Nanobody variants against Psychromonas probable chorismate pyruvate-lyase

A tyrosine on a strand, with a proline beside it and loops around it, marked the binding site on the probable chorismate pyruvate-lyase from Psychromonas. Structures and binding changes alike were computed for each variant, not measured.

Target sequence: MFNQLLNIAASTQWQANISTQHCTQQVLSWLLDDSSLTNKLEGQCQEFNVQVKQQLNTNSTESTLSPYFPYPEKVLVREVLLYCDGVAHVFAQTEIPYSTLSDAQEKLANLGSESLGRVLFKNATLQRSKIEIAEFNIGSEIHAFSESLQQTCQHSLWARRSVFYIENKPLLVSEVFLPASGIYK

Starting nanobody (VHH): QLQLQESGPGLVKPSETLSLTCTVSGGSVTDKNAINRWIRQPPGKGLEWIGHIYHSGETYWNPSLENRVTISVDTSKNQFSLKLSSVTAADTAVYYCARWVPVPSGNYWEPVWYRGQGTLVTVSS

Co-folded model of the target and the binder:
């Protein structure tokens, strides 16, 4: 059913400056936290687990997933679910241009259930763009995906994204907070 | 203000090598944070990545171009260049040089893209 890439990147809803008009302090504390989300979730639950939903190669021009790569390039797309105590809290989609991976594509295929965010934050000098925020309304594909996980809700879903730089090479990480996330409590 | 300008012949015969140069002004072609790229748009089609080069000289190019691509840097002229060998009519396109640069903004690094005006290269017998 949801074995194809989820379209979260092409939305005009992504904005760097929307956070203060519709957000409580609780929501802002999740959205604007520039530390490792993986470590944050691990610290809040007894069993943390990463499930790889999908990992495949695509062309950036044939994908509506990322406006950050407006000039076409082959990308690796990795979609994961971050589980806390058996419940999915975050859907993460990472777009990694072929040139960022160099000869590392085989290594990423062998990541298995390891969090890419944990690998990124090992470097104390990790650089990133400003966090952009989006709201996905009821009716969006990602909202329907959350329902397929038996997580229904009467509200939109918050999401954030940033460009990260590994050895000055870019990749895009997008994270959607699913209804079970603490951002909604 | 950083600017990019393509230059080179507008007409190339089949089987020959297409050769273009991008002159960078308002910045250095060897900026370690920059990615210098070649892209093209064939008539009636979308943009297509040709390849790019980092300050280190490390290069990457679109595998669909079957290793016909050479990208190089001339630091003395602040230029980077494209050579596409063994061209056919399918290589007729508007060619653009482009540059991706992360620019510091407070505690963040913002991606910025620059693009030249483009130059039409026609491959014709």
């Amino acid at each position: 059913m949801f074995n194809q890439l989820l379209n979260i990147a092409a939305s005009t809803q992504w904005q760097a400056n929307i956070s203060t008009q519709h957000c409580t302090q609780q929501v802002l504390s999740w959205l604007l936290d520039d530390s490792s989300l993986t470590n944050k979730l691990e610290g809040q639950c007894q069993e943390f687990n990463v499930q790889v939903k999908q990992q495949l190669n695509t062309n950036s021009t044939e994908s509506t997933l990322s406006p950050y790569f407006p000039y076409p390039e082959k990308v690796l797309v990795r979609e994961v679910l971050l589980y806390c105590d058996g419940v999915a809290h975050v859907f993460a989609q990472t777009e990694i241009p072929y040139s960022t991976l160099s000869d590392a594509q085989e290594k990423l295929a062998n990541l298995g259930s390891e969090s890419l965010g944990r690998v990124l934050f090992k470097n104390a000098t990790l650089q990133r763009s400003k966090i952009e925020i989006a709201e996905f309304n009821i009716g969006s594909e990602i909202h329907a995906f959350s329902e397929s996980l038996q997580q229904t809700c009467q509200h939109s879903l918050w999401a954030r994204r940033s460009v990260f730089y590994i050895e000055n090479k870019p990749l895009l990480v997008s994270e959607v907070f699913l209804p079970a996330s603490g951002i909604y409590k | 203000q950083l600017q990019l300008q393509e230059s080179g012949p507008g007409l190339v015969k089949p089987s020959e090598t297409l050769s273009l140069t991008c002159t960078v002004s308002g910045g250095s072609v060897t900026d370690k944070n920059a990615i210098n790229r070649w892209i093209r748009q064939p008539p009636g089609k979308g943009l297509e990545w040709i390849g790019h080069i980092y300050h280190s000289g490390e290069t990457y190019w679109n595998p669909s171009l079957e290793n016909r691509v050479t990208i190089s840097v001339d630091t003395s002229k602040n230029q980077f260049s494209l050579k596409l060998s063994s061209v056919t009519a399918a290589d007729t396109a508007v060619y653009y040089c482009a540059r991706w640069v992360p620019v510091p903004s407070g505690n963040y690094w913002e991606p910025v893209w620059y693009r030249g005006q483009g130059t039409l290269v026609t491959v014709s017998s």

Numbering is sequential along each chain, not by an antibody scheme. The binder's CDR3 covered that tyrosine, target Tyr165, while its CDR2 lay against target Ser99 and Lys169. Each step was made on the working design, the best so far, and compared with it.

In step 1, Y108G was predicted to be a strongly affinity-reducing change. Tyr108 in CDR3 had rested against target Ser129 and Lys130, and with glycine the binder could not be placed reliably. Losing the ring probably cost both contact surface and loop stiffness. The change was dropped.

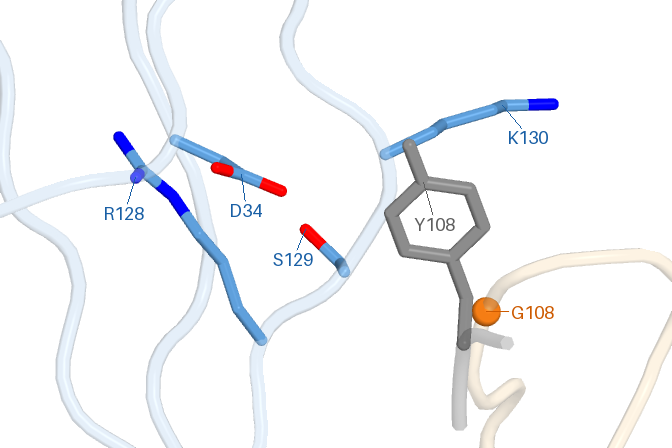
Y108G near target Asp34, Arg128, Ser129 and Lys130, with the old side chain gray, the new one orange and target residues blue. Here and below, any dashes link polar atoms that lie close in one sampled model; a bond that most other predictions lack is treated as absent in the text.

Introduced in step 2, A98D compromised the predicted affinity and was left out. Ala98 in CDR3 had only grazed target Tyr71, and the variant had no dependable binding mode. So slight a contact explains little, though a charge at the base of the loop may have been hard to bury.

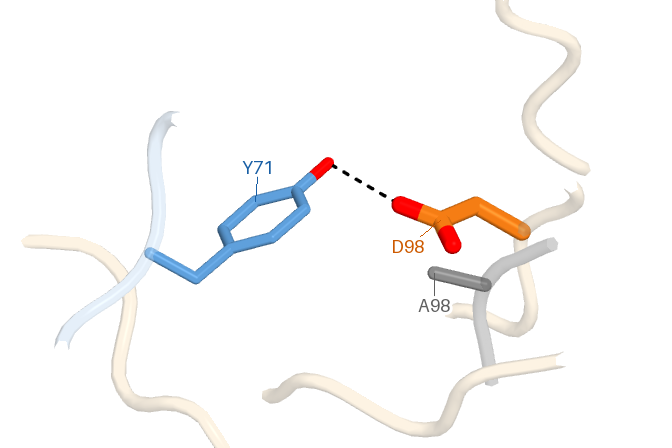
A98D beside target Tyr71.

Under W100I, in step 3, the computed affinity moved downward. Trp100 in CDR3 had lain against target Tyr165 and Pro170, whereas isoleucine left the binder's position uncertain. A smaller, branched side chain probably could not cover those rings as the flat indole did. Tryptophan stayed.

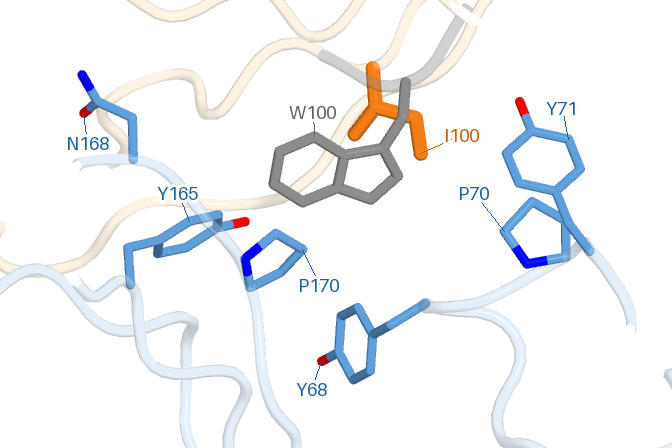
W100I among target Tyr68, Pro70, Tyr165 and Pro170.

The Y54W variant of step 4 was expected to bind about as well as the working design. Tyr54 in CDR2 had hydrogen-bonded to target Ser99 and touched Lys169. Tryptophan lay along target Asn168, Lys169 and Pro170, while binder His52 also lost its bond to Ser99. New packing may have offset the lost bonds, and the change was not kept.

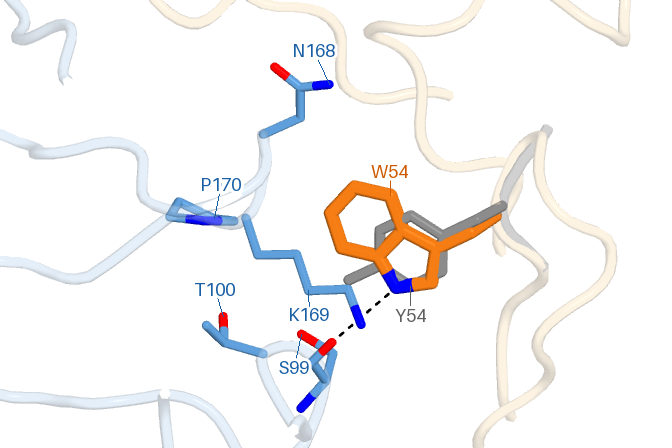
Y54W with target Ser99, Asn168, Lys169 and Pro170.

In step 5, W100F/P111S was modelled as roughly affinity-neutral and was not adopted. In CDR3, Phe100 preserved the packing against target Tyr165 and Pro170, while Ser111 traded proline's contact with target Tyr68 for hydrogen bonds to Tyr165. This suggested that another aromatic ring could serve at binder position 100, although the serine may have compensated.

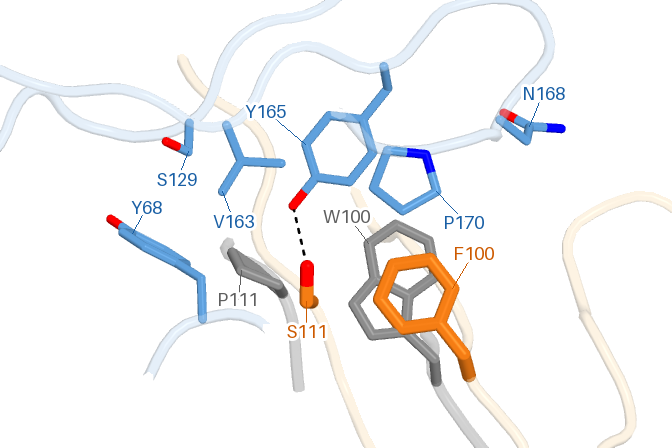
W100F/P111S with target Tyr68, Tyr165 and Pro170.

Introduced together in step 6, Y60N/W113F gave a lower predicted affinity. Tyr60 in CDR2 had touched target Ser99 and hydrogen-bonded to Lys169. Trp113 in CDR3 had covered target Pro70 and Tyr71 and bonded to the Tyr68 backbone, which a phenylalanine ring cannot do. No trustworthy complex emerged, either change could have been responsible, and both were dropped.

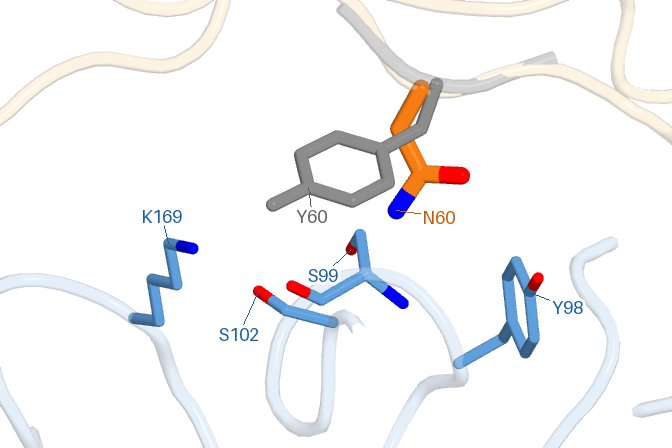
Y60N, with the variant laid onto the earlier pose, near target Ser99 and Lys169.

Under E58L, in step 7, the modelled affinity fell sharply. Glu58 in CDR2 had formed a salt bridge with target Lys169, and the leucine variant found no settled position. Leucine cannot pair with a charge, so the bridge probably helped hold this arrangement. Glutamate was retained.

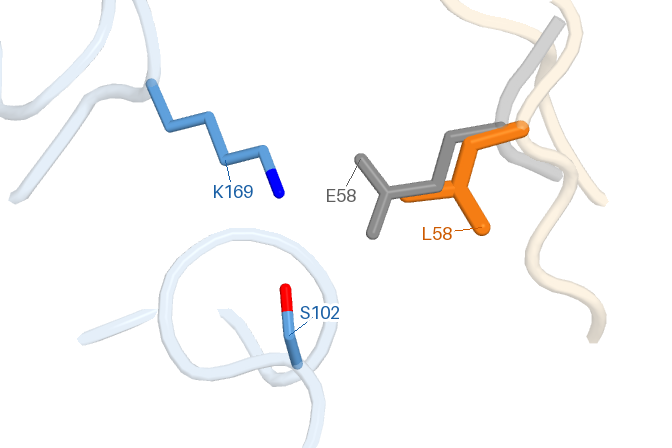
E58L, with the variant laid onto the earlier pose, near target Ser102 and Lys169.

The K32H variant of step 8 was expected to bind more tightly, and it became the working design. Lys32 in CDR1 had only brushed target Asn168, and histidine made no lasting contact. Neighbouring Asn33, however, now touched and hydrogen-bonded to target Asn168, while binder Trp109 lost a backbone bond to target Ser129. Any benefit seemed indirect.

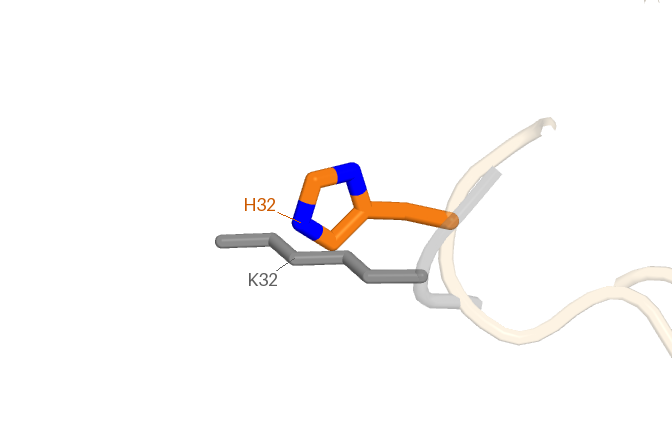
K32H, with no target residue close enough to be drawn.

In step 9, W109Y/W113L was predicted to reduce affinity greatly and was discarded. Binder Trp109 had pressed against target Gln127 and Tyr165 and paired its backbone with Arg128, while binder Trp113 had covered target Pro70 and Tyr71. With smaller side chains at both CDR3 positions, no reliable complex was found, perhaps because too much aromatic surface was gone.

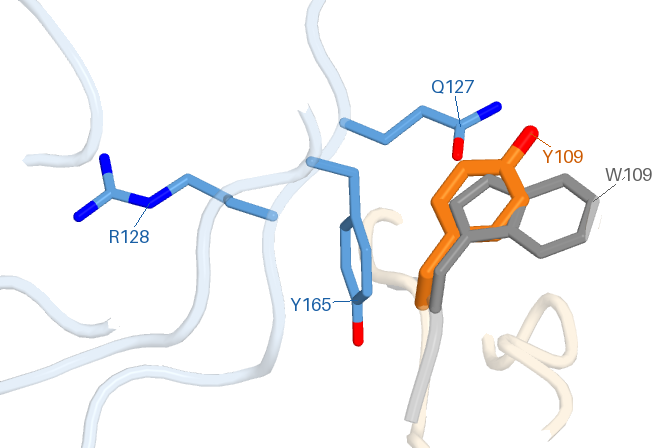
W109Y with target Gln127, Arg128 and Tyr165.

Introduced in step 10, Y108G/W113F severely compromised the computed affinity and was not kept. CDR3 lost the ring facing target Ser129 and Lys130 and the indole that had bonded to the target Tyr68 backbone, and its placement became uncertain. Y108G alone had been very costly, so the share due to W113F was unclear.

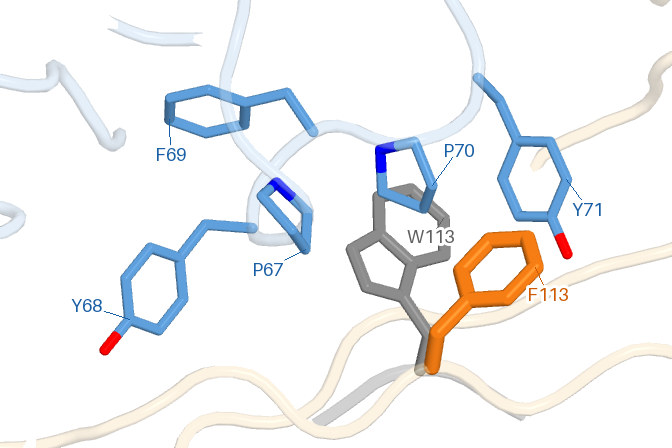
W113F, with the variant laid onto the earlier pose, along target Pro67 to Tyr71.

Under P102K, in step 11, the predicted affinity moved upward, and the change joined K32H in the working design. Pro102 in CDR3 had simply leaned on target Tyr165. Lysine kept that contact and hydrogen-bonded to target Gln127 and Asn168, while binder Asn33 let go of Asn168. Lysine plausibly suited this spot because its carbon chain can lie along a ring while its amine reaches polar groups beyond.

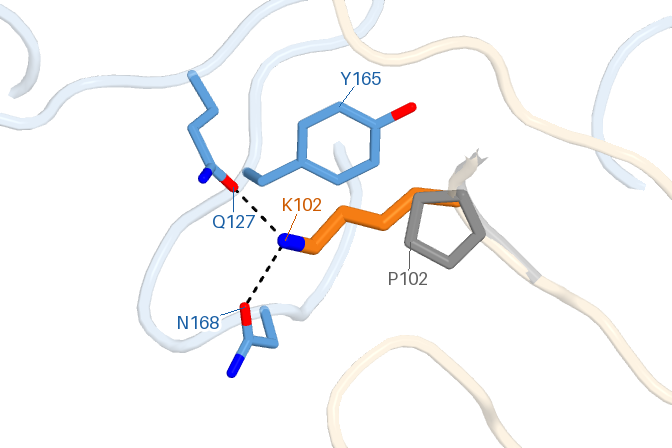
P102K with target Gln127, Tyr165 and Asn168.

The Y108G variant of step 12 was expected to bind less tightly than the new working design. Binder Tyr108 had spanned target Arg128, Ser129 and Lys130, but glycine scarcely reached Arg128, and binder Trp109 lost its backbone bond to target Tyr165. The tyrosine, which stayed, may therefore have steadied its neighbour too.

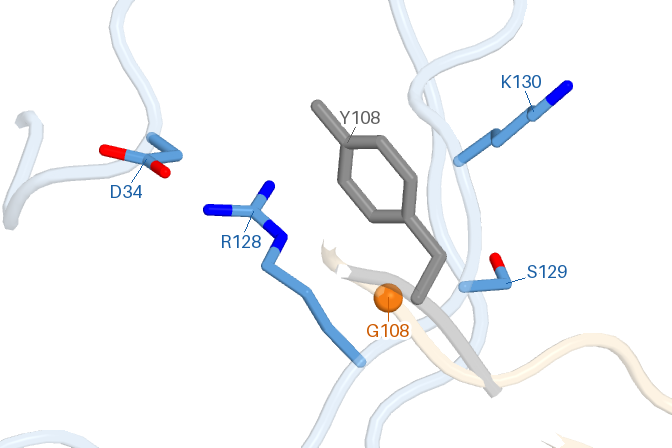
Y108G with target Asp34, Arg128, Ser129 and Lys130.

In step 13, H32K/Y54N was modelled as affinity-enhancing, and both changes were carried forward. Binder position 32, back to lysine, skimmed target Asn168 as before. Binder Tyr54 had bonded to the target Ser99 backbone and touched Lys169, whereas asparagine made no stable contact. The binder shifted: its Arg37 switched salt bridges from target Glu73 to Glu62, and its Ile35 settled on target Pro70 and Tyr71. Releasing CDR2 may have allowed a better fit, but neither change was tested alone.

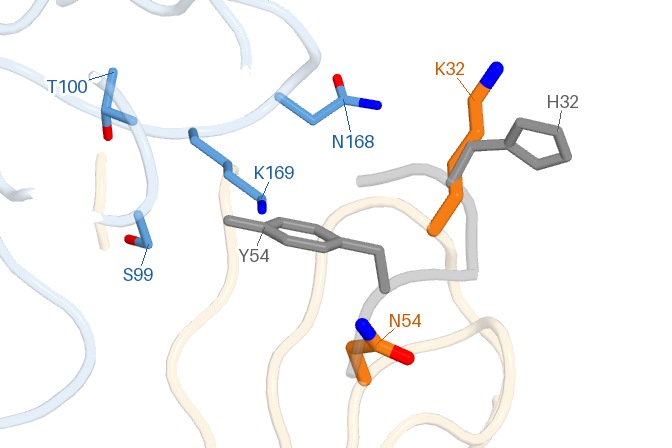
H32K/Y54N with target Ser99, Thr100, Asn168 and Lys169.

Introduced in step 14, W109P/P111S gave a far lower predicted affinity and was dropped. Binder Trp109 had paired its backbone with target Arg128 and Ser129, and binder Pro111 had rested on target Tyr68. The variant could not be positioned with confidence. Proline lacks both the indole and a backbone NH, making it the likelier cause, since P111S had been tolerated alongside W100F.

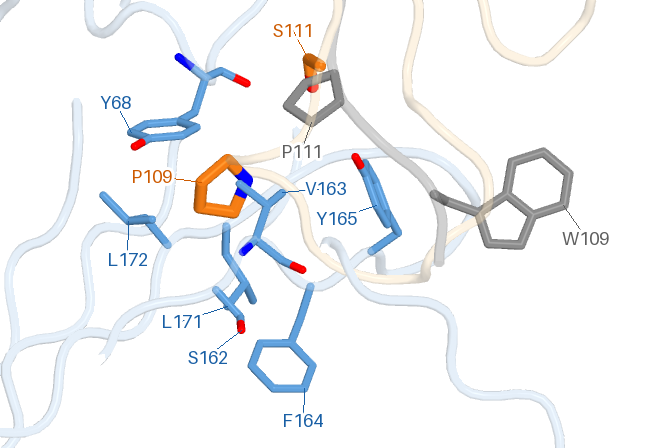
W109P/P111S, with the variant laid onto the earlier pose, near target Tyr68, Val163 and Tyr165.

Under Y108R/W109F, in step 15, the computed affinity dropped steeply. Binder Tyr108 had hydrogen-bonded to target Asp34 and, with its neighbour Trp109, gripped the target loop from Gln127 to Lys130. The variant sat elsewhere, with Arg108 grazing target Leu5 to Asn7 and Phe109 against target Ala10. The original pair apparently anchored CDR3 and was retained.

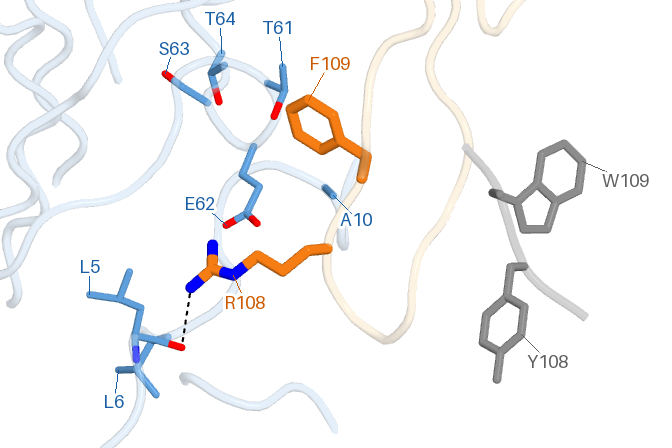
Y108R/W109F, with the old binder laid onto the new pose, near target Leu5, Leu6 and Ala10.

The W100I variant of step 16 was expected to bind much less tightly and was set aside. Binder Trp100 had bonded to the target Tyr68 backbone and contacted Pro70, Tyr165 and Pro170, of which isoleucine kept only Pro170. The binder slid, and its Arg37 lost the bridge to target Glu62. The indole probably tied the site's loop and strand contacts together.

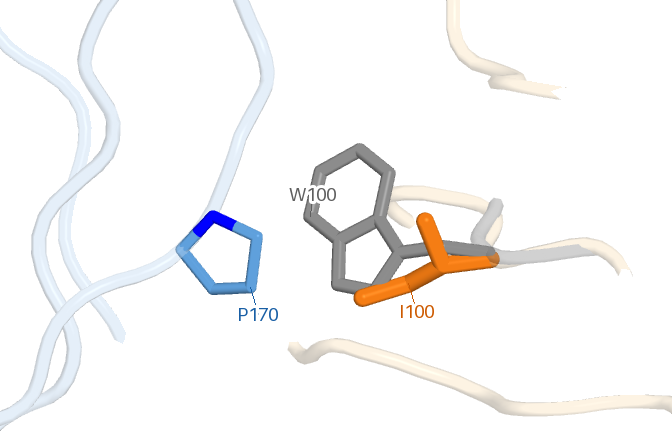
W100I, with the old binder laid onto the new pose, beside target Pro170.

In step 17, K32T was predicted to be about affinity-neutral and was not adopted. Lysine and threonine alike hardly reached target Asn168, consistent with this CDR1 position lying at the rim of the interface.

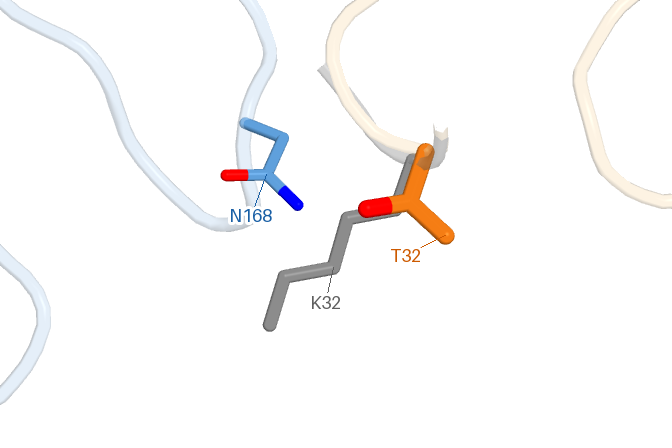
K32T beside target Asn168.

The best design overall came from step 13. It differed from the start by Y54N/P102K and was predicted to bind far better, with a confidently modelled interface.

Final sequence: QLQLQESGPGLVKPSETLSLTCTVSGGSVTDKNAINRWIRQPPGKGLEWIGHINHSGETYWNPSLENRVTISVDTSKNQFSLKLSSVTAADTAVYYCARWVKVPSGNYWEPVWYRGQGTLVTVSS

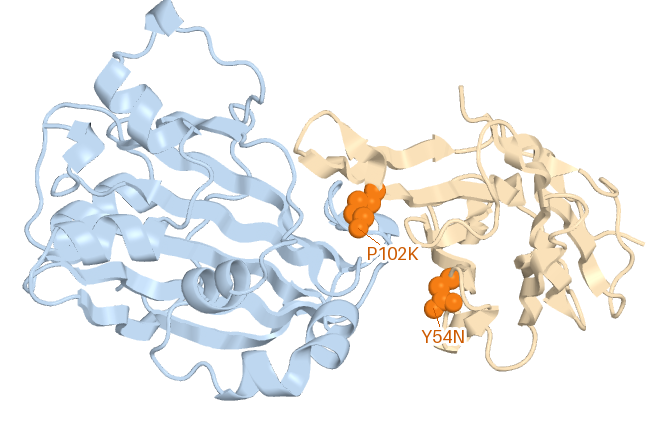
The whole final complex, target pale blue and binder pale orange, with the side chains changed by Y54N/P102K as orange spheres.

The predictions favored a binder anchored by an aromatic CDR3. Position 100 needed a broad ring against target Tyr165 and Pro170, and binder Tyr108 and Trp109 held the target loop from Gln127 to Lys130 through packing and backbone pairing. Position 102 did better with lysine, long enough to reach target Gln127 and Asn168. Binder Trp113 covered target Pro70, though it was never changed alone. Outside CDR3, the favored arrangement put hydrophobic Ile35 on target Pro70 and Tyr71 and positive Arg37 against target Glu62, with no need for a large ring at binder position 54. The predictions argued against glycine at binder position 108, isoleucine at 100 and every pair of changes that removed Trp109 or Trp113, and, at least in the starting arrangement, against aspartate at 98 and leucine at 58.